Scientist: A phenylalanine juts from a strand at this site on the target, a DUF1579 domain-containing protein from Sphingomonadales.

The target sequence is: MINRVRKGIWLAAALVAVSGCAGRAEVRAGPPGAGCTDPVYRQLDFKIGEFKVTGIGGAPAGESKVEAVLGGCMLLEQWRGAISGYGRAHMFYDKSDRLWRLIFVTDDGETMYLSGQFEGSALVLTGENDIDSFVGLHRMSFSPLADGGNRQLWELSIDKGATWKVIHDGTYRRVVGR

The starting minibinder is: MTKEELEKELKEMEKFLGDFVSKLDSTSSKEEKDKIFKEYAALFYEKDTSFAELMAQMMRKIKKKYRK

Here is the predicted structure of the unmutated complex.
């Protein structure tokens, strides 16, 4: 009985107090980085710009605006769906793991995390996610088009990559004069 | 795609989305709505349609409306 009432909870509180003294990670806010100059950081630059996006059969899919930020260490996308969906993607090369990563967050709190590598001229990213109730292995592929646009294919597998369902197959056409 | 094929796929999409809305209207429970969202995502996965993209966007729009 006497035992152990808030036991581990109060020990955890003591550990929090010690970590609270650290206050370390927030100290930096460096300038835009000249540190991302290797050619690998430019591999996804074909996505930079403003685009009108159409899907299969030429149907409107949305609009995309992509900027290089942090001095070229990251690309930031603003997405606006033609019917629904607003979101932002952070796309960057993780030099520690030597992988490209994508983090997508929507205006109703949906999230997606992907990682991968270039396979030829296309970046291919994968990850297990639950976004908009699409639960499973997601694959997203990005490739340049000869006209200065790009293609983005988004696929879902619920059977560990044995079959794939297309969620989005976008043709990104650069907005004239932009 | 022929005009006939287009009309058939649009009708099937309309029925699918209509059934989705009808099920969501039949409950006010968040837990039941979440089950319906996942049920229809699984049904969407199995559909063979030229309008997969449009259907996915419409399903997201419906889902947003039915989240309090």
């Amino acid at each position: 009985m006497i035992n152990r009432v808030r036991k581990g909870i109060w020990l955890a509180a003591a550990l929090v107090a010690v970590s609270g003294c650290a206050g370390r990670a927030e100290v930096r806010a460096g300038p835009p980085g000249a540190g991302c100059t290797d050619p690998v950081y430019r591999q996804l630059d074909f996505k930079i710009g403003e685009f009108k996006v159409t899907g299969i059969g030429g149907a409107p899919a949305g609009e995309s605006k992509v900027e290089a930020v942090l001095g070229g260490c990251m690309l930031l996308e603003q997405w606006r769906g033609a019917i629904s969906g607003y979101g932002r993607a952070h796309m960057f090369y993780d030099k520690s793991d030597r992988l490209w990563r994508l983090i997508f967050v929507t205006d109703d709190g949906e999230t997606m995390y992907l990682s991968g590598q270039f396979e030829g001229s296309a970046l291919v990213l994968t990850g297990e996610n639950d976004i908009d109730s699409f639960v499973g292995l997601h694959r997203m592929s990005f490739s340049p088009l000869a006209d200065g646009g790009n293609r983005q294919l988004w696929e879902l597998s619920i059977d560990k990559g044995a079959t794939w369902k297309v969620i989005h197959d976008g043709t990104y056409r650069r907005v004239v004069g932009r | 795609m022929t005009k006939e094929e287009l009309e058939k796929e649009l009708k099937e999409m309309e029925k699918f989305l209509g059934d989705f809305v009808s099920k969501l209207d039949s409950t006010s429970s968040k837990e039941e709505k979440d089950k319906i969202f996942k049920e229809y995502a699984a049904l969407f996965y199995e559909k063979d349609t030229s309008f997969a993209e449009l259907m996915a966007q419409m399903m997201r729009k419906i889902k947003k409306k039915y989240r309090k």

How should I read the comparisons?

Colleague: Every structure, and every gain, loss or tie, is computed rather than measured. Replacements are in the binder, and the partners I name belong to the target. That phenylalanine is Phe134, and the binder's second and third helices meet around it. The baseline is the best design so far.

Scientist: What about Tyr45His+Glu53Lys? Tyr45, in helix 2, lies against the target's Leu156, Ser157, Ile158 and Lys165 and hydrogen-bonds to Thr163. Glu53, in helix 3, bonds to His168 and the Ile56 backbone.

Colleague: Predicted affinity falls sharply, and no reliable complex emerges. Lysine cannot accept hydrogen bonds as glutamate does, which may matter, but the replacements are not separated.

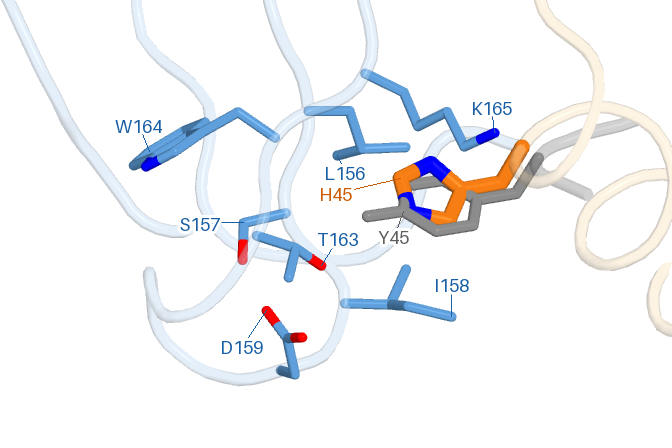
Tyr45His near the target's Leu156, Ile158 and Lys165, with the old side chain gray, the new one orange and target residues blue. Only one of the repeated predictions is pictured each time, with dashes for its possible hydrogen bonds; the text counts only contacts that most of the models share.

Scientist: And Glu46Lys+Lys61Arg? Glu46 has no lasting partner, while Lys61, in helix 3, rests on the target's Ile83.

Colleague: This variant is superior by the score and becomes the baseline. Arg61 keeps that packing and adds a hydrogen bond to the Ile83 backbone, plausibly through its broad guanidinium group. Lys46 finds no partner, though its charge could contribute.

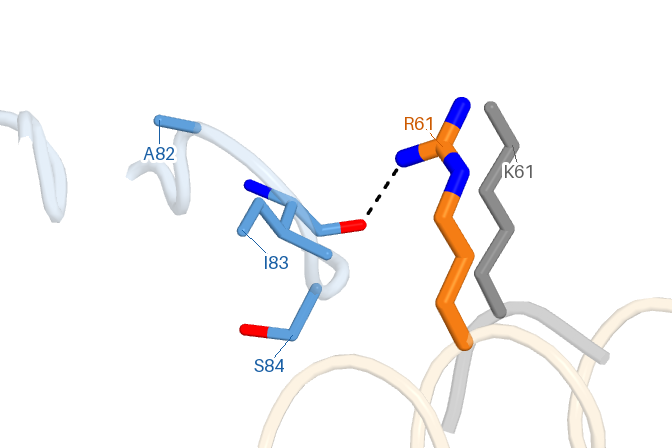
Lys61Arg beside the target's Ala82, Ile83 and Ser84.

Scientist: Take Tyr45Gly+Lys46Glu+Met55Glu+Arg61Lys. It removes the ring against the target's Leu156 and Ile158 and reverses both adopted replacements. Met55 makes no persistent contact.

Colleague: It is expected to hurt badly, leaving the docking uncertain. Glycine can loosen a helix, and a charge replacing Met55 might disturb the binder's fold.

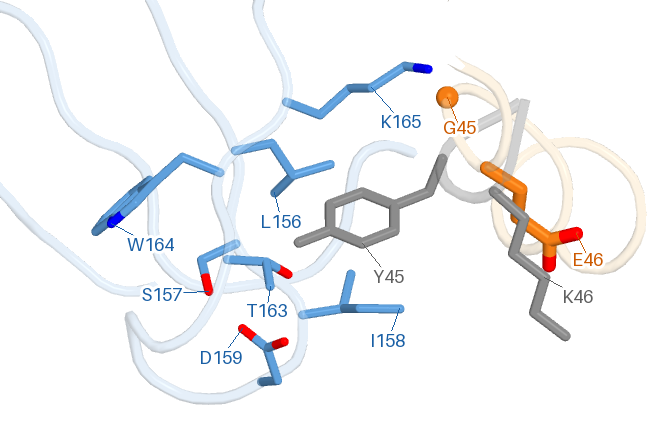
Tyr45Gly+Lys46Glu laid onto the earlier pose, near the target's Leu156, Ile158 and Lys165.

Scientist: How does Phe37His+Leu54Gln fare? Phe37 only grazes the target's Ser133, and Leu54 its Ile83.

Colleague: It is far inferior by the score. Gln54 reaches Ala59 and Ile83, but the binder's Glu53 loses its bond to His168. Perhaps the original hydrophobic side chains help position the helices.

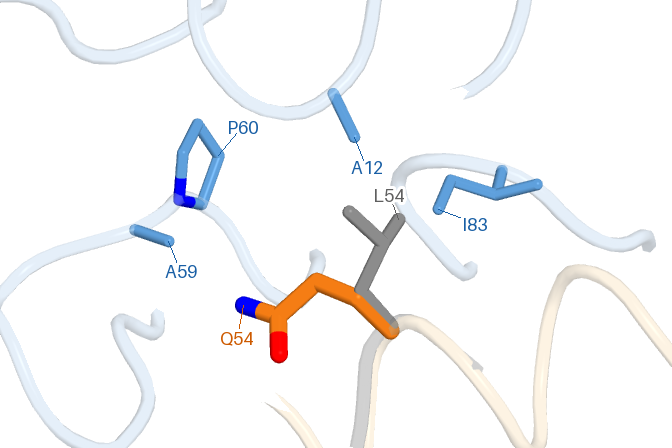
Leu54Gln near the target's Ala59 and Ile83, with the old binder laid onto the new pose.

Scientist: Consider Ala41Ser+Tyr45Ala+Lys47Ser+Ala52Pro. Ala41 sits on the target's Phe134, and Tyr45 covers Leu156 through Ile158. Lys47, in the loop, bonds through its backbone to Lys165, which Ala52 brushes.

Colleague: Predicted affinity rises, and all four replacements enter the baseline. Ser41 adds a hydrogen bond to the Ser133 backbone, Ala45 touches just Ile158, Ser47 keeps the backbone bond, and Pro52 packs against Lys165. Proline may steady the start of helix 3. No replacement gets sole credit, but the tyrosine is dispensable in this combination.

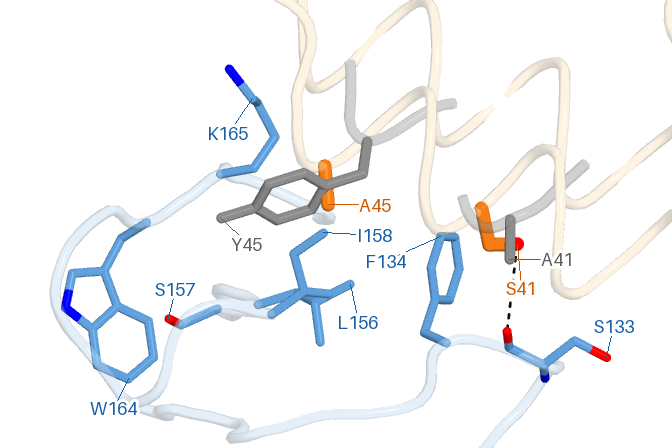
Tyr45Ala and Ala41Ser near the target's Ser133, Phe134 and Ile158.

Scientist: What of Gly18Ser+Arg61Ala? Gly18, in helix 1, has no regular partner, and Arg61 leans on the target's Ile83.

Colleague: The pair is expected to hurt. The binder shifts, with Ser18 skimming Ile2 and Ala61 barely reaching Ser84. Alanine is probably too short to cover Ile83.

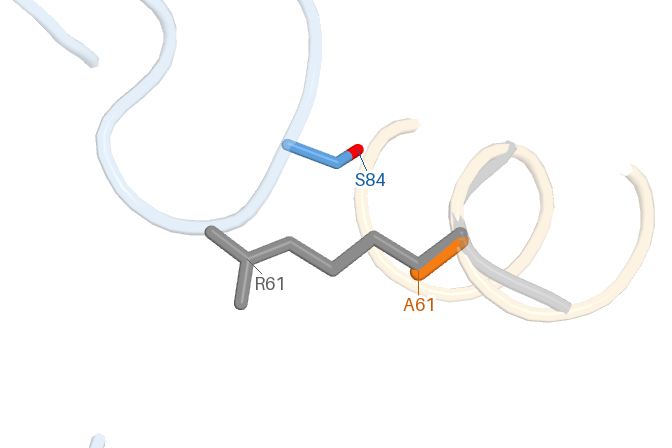
Arg61Ala near the target's Ser84, with the old binder laid onto the new pose.

Scientist: Then Ser41Ala+Ala42Leu+Ala45Tyr+Pro52Ala? Ser41 bonds to the target's Ser133, Ala42 grazes Ile158, Ala45 packs against it, and Pro52 meets Lys165.

Colleague: Predicted affinity falls. Tyr45 recovers its broad contacts and Leu42 adds little, while the Ser41 bond and Pro52 packing disappear. The large ring apparently does not make up for the other changes.

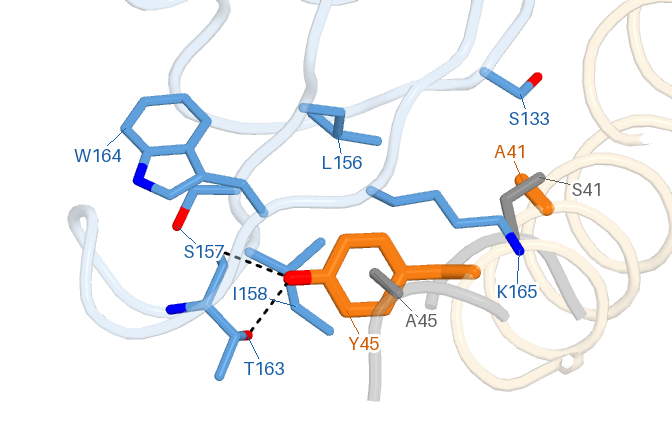
Ala45Tyr and Ser41Ala near the target's Ser133, Ile158 and Thr163.

Scientist: How about Ser47Arg+Glu53Ala? Ser47 holds the target's Lys165 by its backbone. Glu53 now bonds to His168 and the backbones of Ile56 and Asp169.

Colleague: By the score, this is much inferior. The pose moves, and although Arg47 keeps the backbone bond, Ala53 merely rests on His168. Losing the glutamate's hydrogen bonds is the likelier cause.

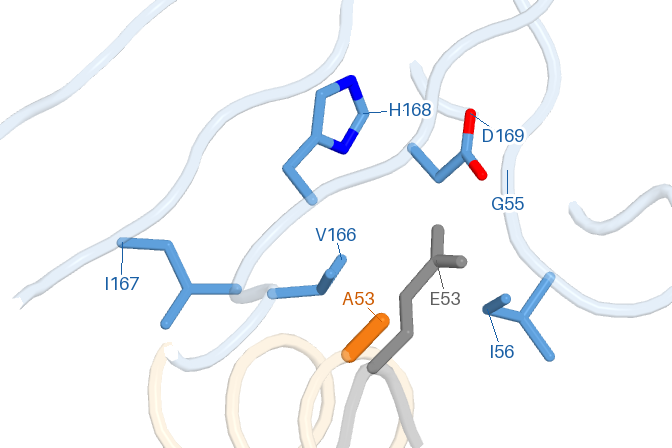
Glu53Ala near the target's Ile56, His168 and Asp169.

Scientist: Suppose we take Lys38Leu+Glu53Ala+Gln57Arg+Arg67Phe. Lys38 and Arg67 form salt bridges with the target's Asp130 and Asp132, respectively. Glu53 has those same bonds, and Gln57 brushes Ala59 and Ile83.

Colleague: Predicted affinity falls steeply, with no trustworthy pose. Nonpolar side chains can replace neither the salt bridges nor the hydrogen bonds, so several losses probably combine.

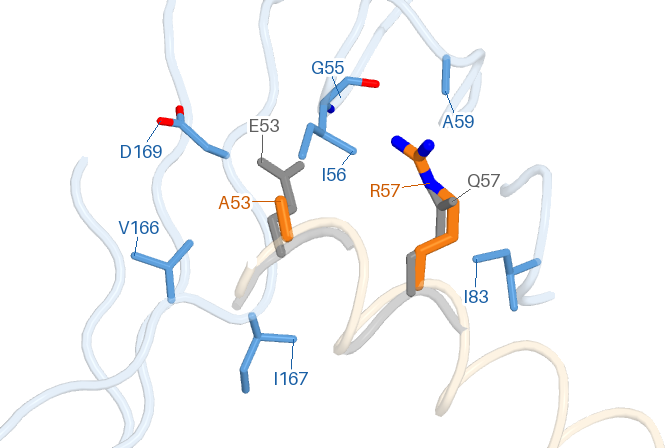
Glu53Ala and Gln57Arg laid onto the earlier pose, near the target's Ile56, Ile83 and Asp169.

Scientist: And Ser41Glu+Arg67Tyr? Ser41 fits against the target's Ser133 and Phe134, while Arg67 engages Asp132 and Ser133.

Colleague: That is expected to hurt greatly, and the binder's placement becomes unclear. Adding an acid and removing a base likely suits this aspartate-bearing patch poorly.

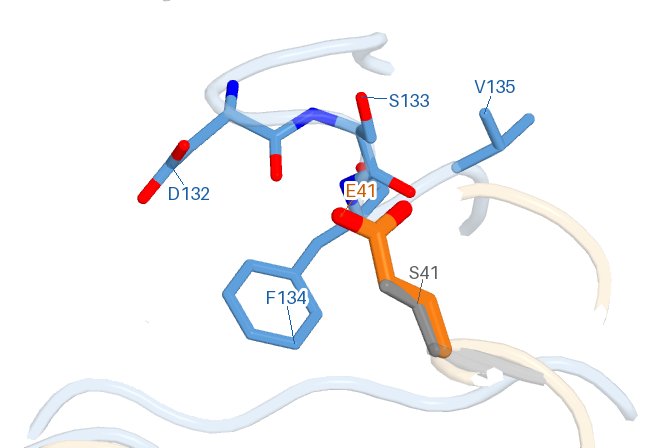
Ser41Glu laid onto the earlier pose, near the target's Asp132, Ser133 and Phe134.

Scientist: What happens with Phe37Leu+Glu53Arg? Phe37 hardly reaches the target's Ser133, and Glu53 bonds to Ile56, His168 and Asp169.

Colleague: It ranks far below the baseline by the score, without a dependable complex. Arginine, like lysine, offers donors where acceptors seem needed, though Leu37 may share the blame.

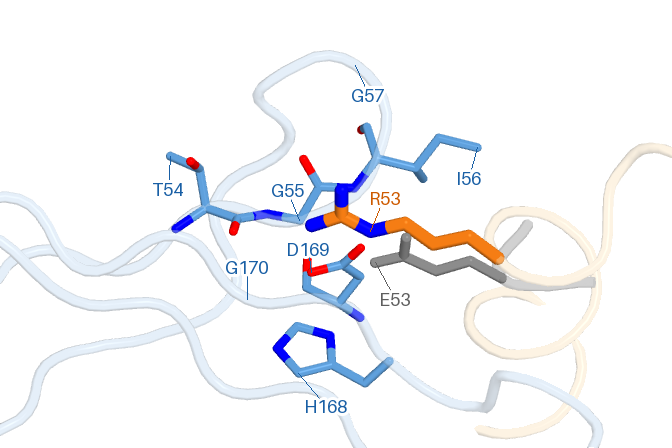
Glu53Arg laid onto the earlier pose, near the target's Ile56, His168 and Asp169.

Scientist: What about Glu53Gln+Arg61Leu, changing that same glutamate and the arginine on the target's Ile83?

Colleague: Predicted affinity falls. Gln53 keeps the bonds to His168 and Asp169 but loses Ile56, while Leu61 packs against Ile83 and Ser84. The amide seems a partial substitute for the carboxylate, which could explain why the drop is milder than with the other replacements at 53.

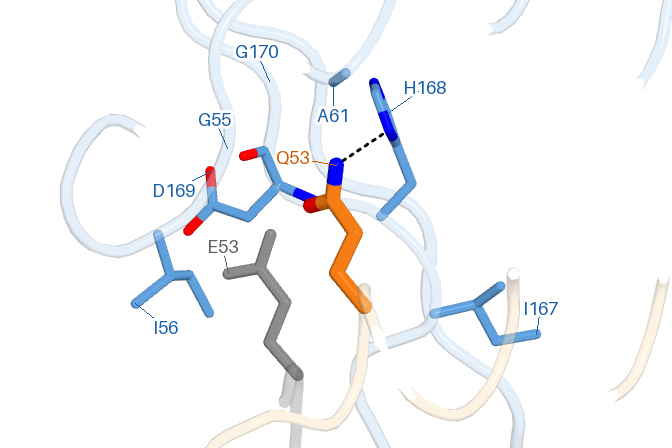
Glu53Gln near the target's Ile56, His168 and Asp169.

Scientist: Consider Phe44Tyr+Ala56Gln+Arg60Met+Arg67Met. Phe44 lies against the target's Phe134 and Lys165, Ala56 touches Ile167, and both arginines pair with Asp132.

Colleague: A large fall in affinity is predicted. Tyr44 keeps its packing and adds Ile167, Gln56 and Met60 touch Phe134, and Met67 loses contact. Both salt bridges to Asp132 vanish, probably outweighing the added packing.

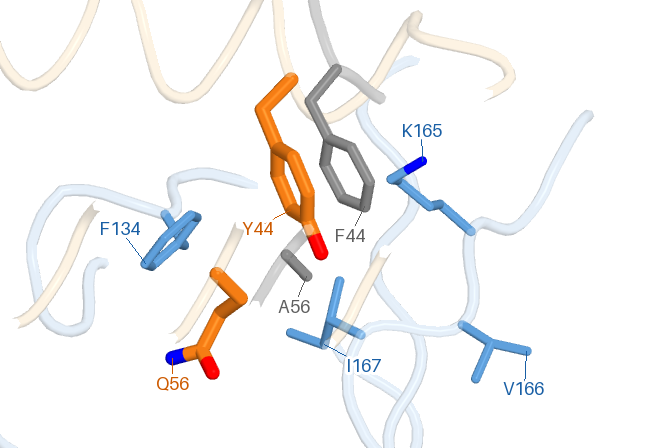
Phe44Tyr and Ala56Gln near the target's Phe134, Lys165 and Ile167.

Scientist: How does Phe44Gln+Pro52Glu compare? Both original residues meet the target's Lys165, and Phe44 also covers Phe134.

Colleague: It is expected to hurt severely, and no convincing pose remains. Glutamine likely covers Phe134 poorly, and any attraction between Glu52 and Lys165 seems insufficient.

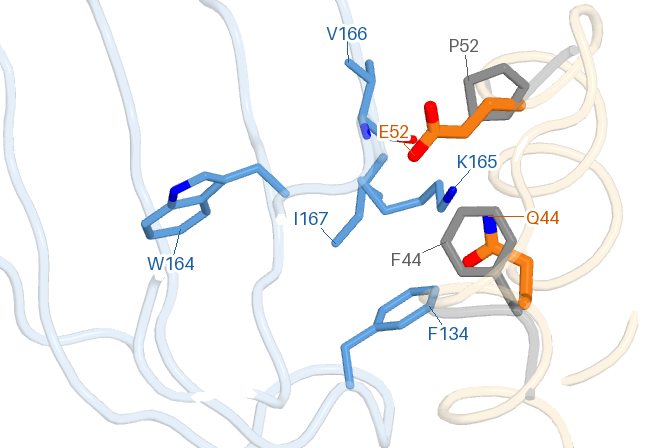
Phe44Gln+Pro52Glu laid onto the earlier pose, near the target's Phe134 and Lys165.

Scientist: And Lys38Leu+Leu54Ile+Ala56Ser+Lys63Leu? Lys38 pairs with the target's Asp130, Leu54 skims Ile56, Ala56 meets Ile167, and Lys63 bonds to the Asp132 backbone.

Colleague: The variant is greatly inferior by the score, and its docking is unresolved. Removing positive charges from the acidic patch is a plausible cause, though none is changed alone.

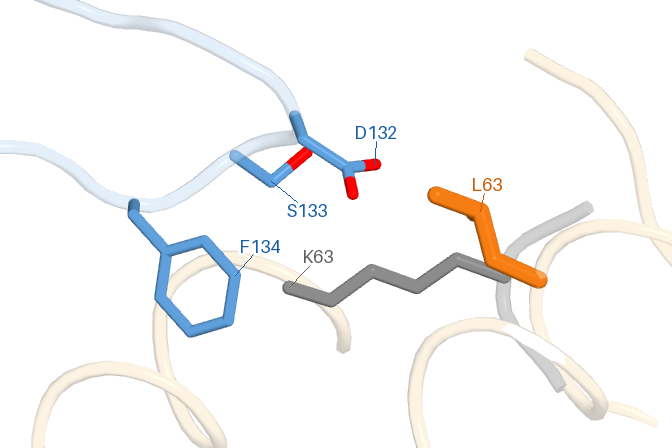
Lys63Leu laid onto the earlier pose, near the target's Asp132, Ser133 and Phe134.

Scientist: What of Ser41Asn+Lys64Tyr? Ser41 bonds to the target's Ser133 backbone, and Lys64 forms a salt bridge with Asp108.

Colleague: Predicted affinity falls a long way. Asn41 preserves the bond and the Phe134 contact, while Tyr64 settles on Ser84. The lost salt bridge is the visible cost, although asparagine's bulk may also matter.

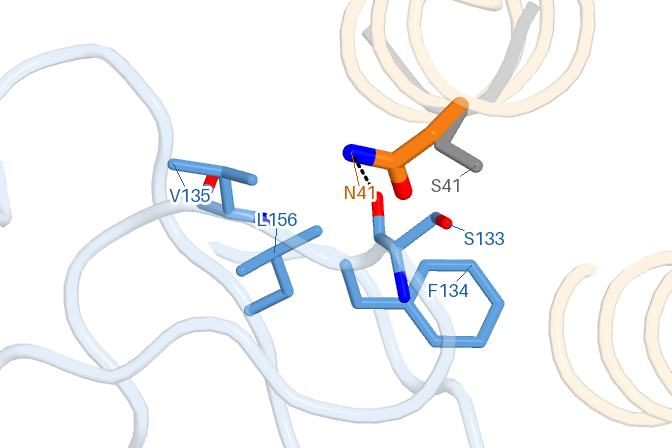
Ser41Asn near the target's Ser133, Phe134 and Val135.

Scientist: Which design comes out best overall?

Colleague: The one carrying Ala41Ser+Tyr45Ala+Glu46Lys+Lys47Ser+Ala52Pro+Lys61Arg. It is far superior to the start by the score, with a confidently predicted interface.

Its sequence is: MTKEELEKELKEMEKFLGDFVSKLDSTSSKEEKDKIFKEYSALFAKSDTSFPELMAQMMRRIKKKYRK

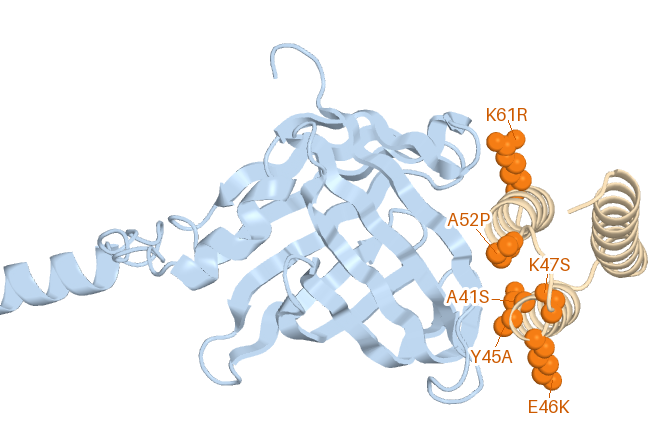
The final complex, with the target pale blue, the binder pale orange and side chains that differ from the start as orange spheres.

Scientist: So what does this target want?

Colleague: The predictions favor an aromatic residue at binder position 44 against the target's Phe134 and Lys165, and glutamate at 53 bonding to Ile56, His168 and Asp169. They favor positive side chains along the acidic patch: Lys38 for Asp130, Arg60, Lys63 and Arg67 for Asp132, and Lys64 for Asp108. Arginine at 61 suits Ile83, and small residues at 41 and 45 work well alongside Pro52.

They disfavor replacing Glu53, stripping those positive charges, enlarging Ser41 or making Phe37 and Leu54 polar. Since every variant combines replacements, each preference for a single position remains an inference.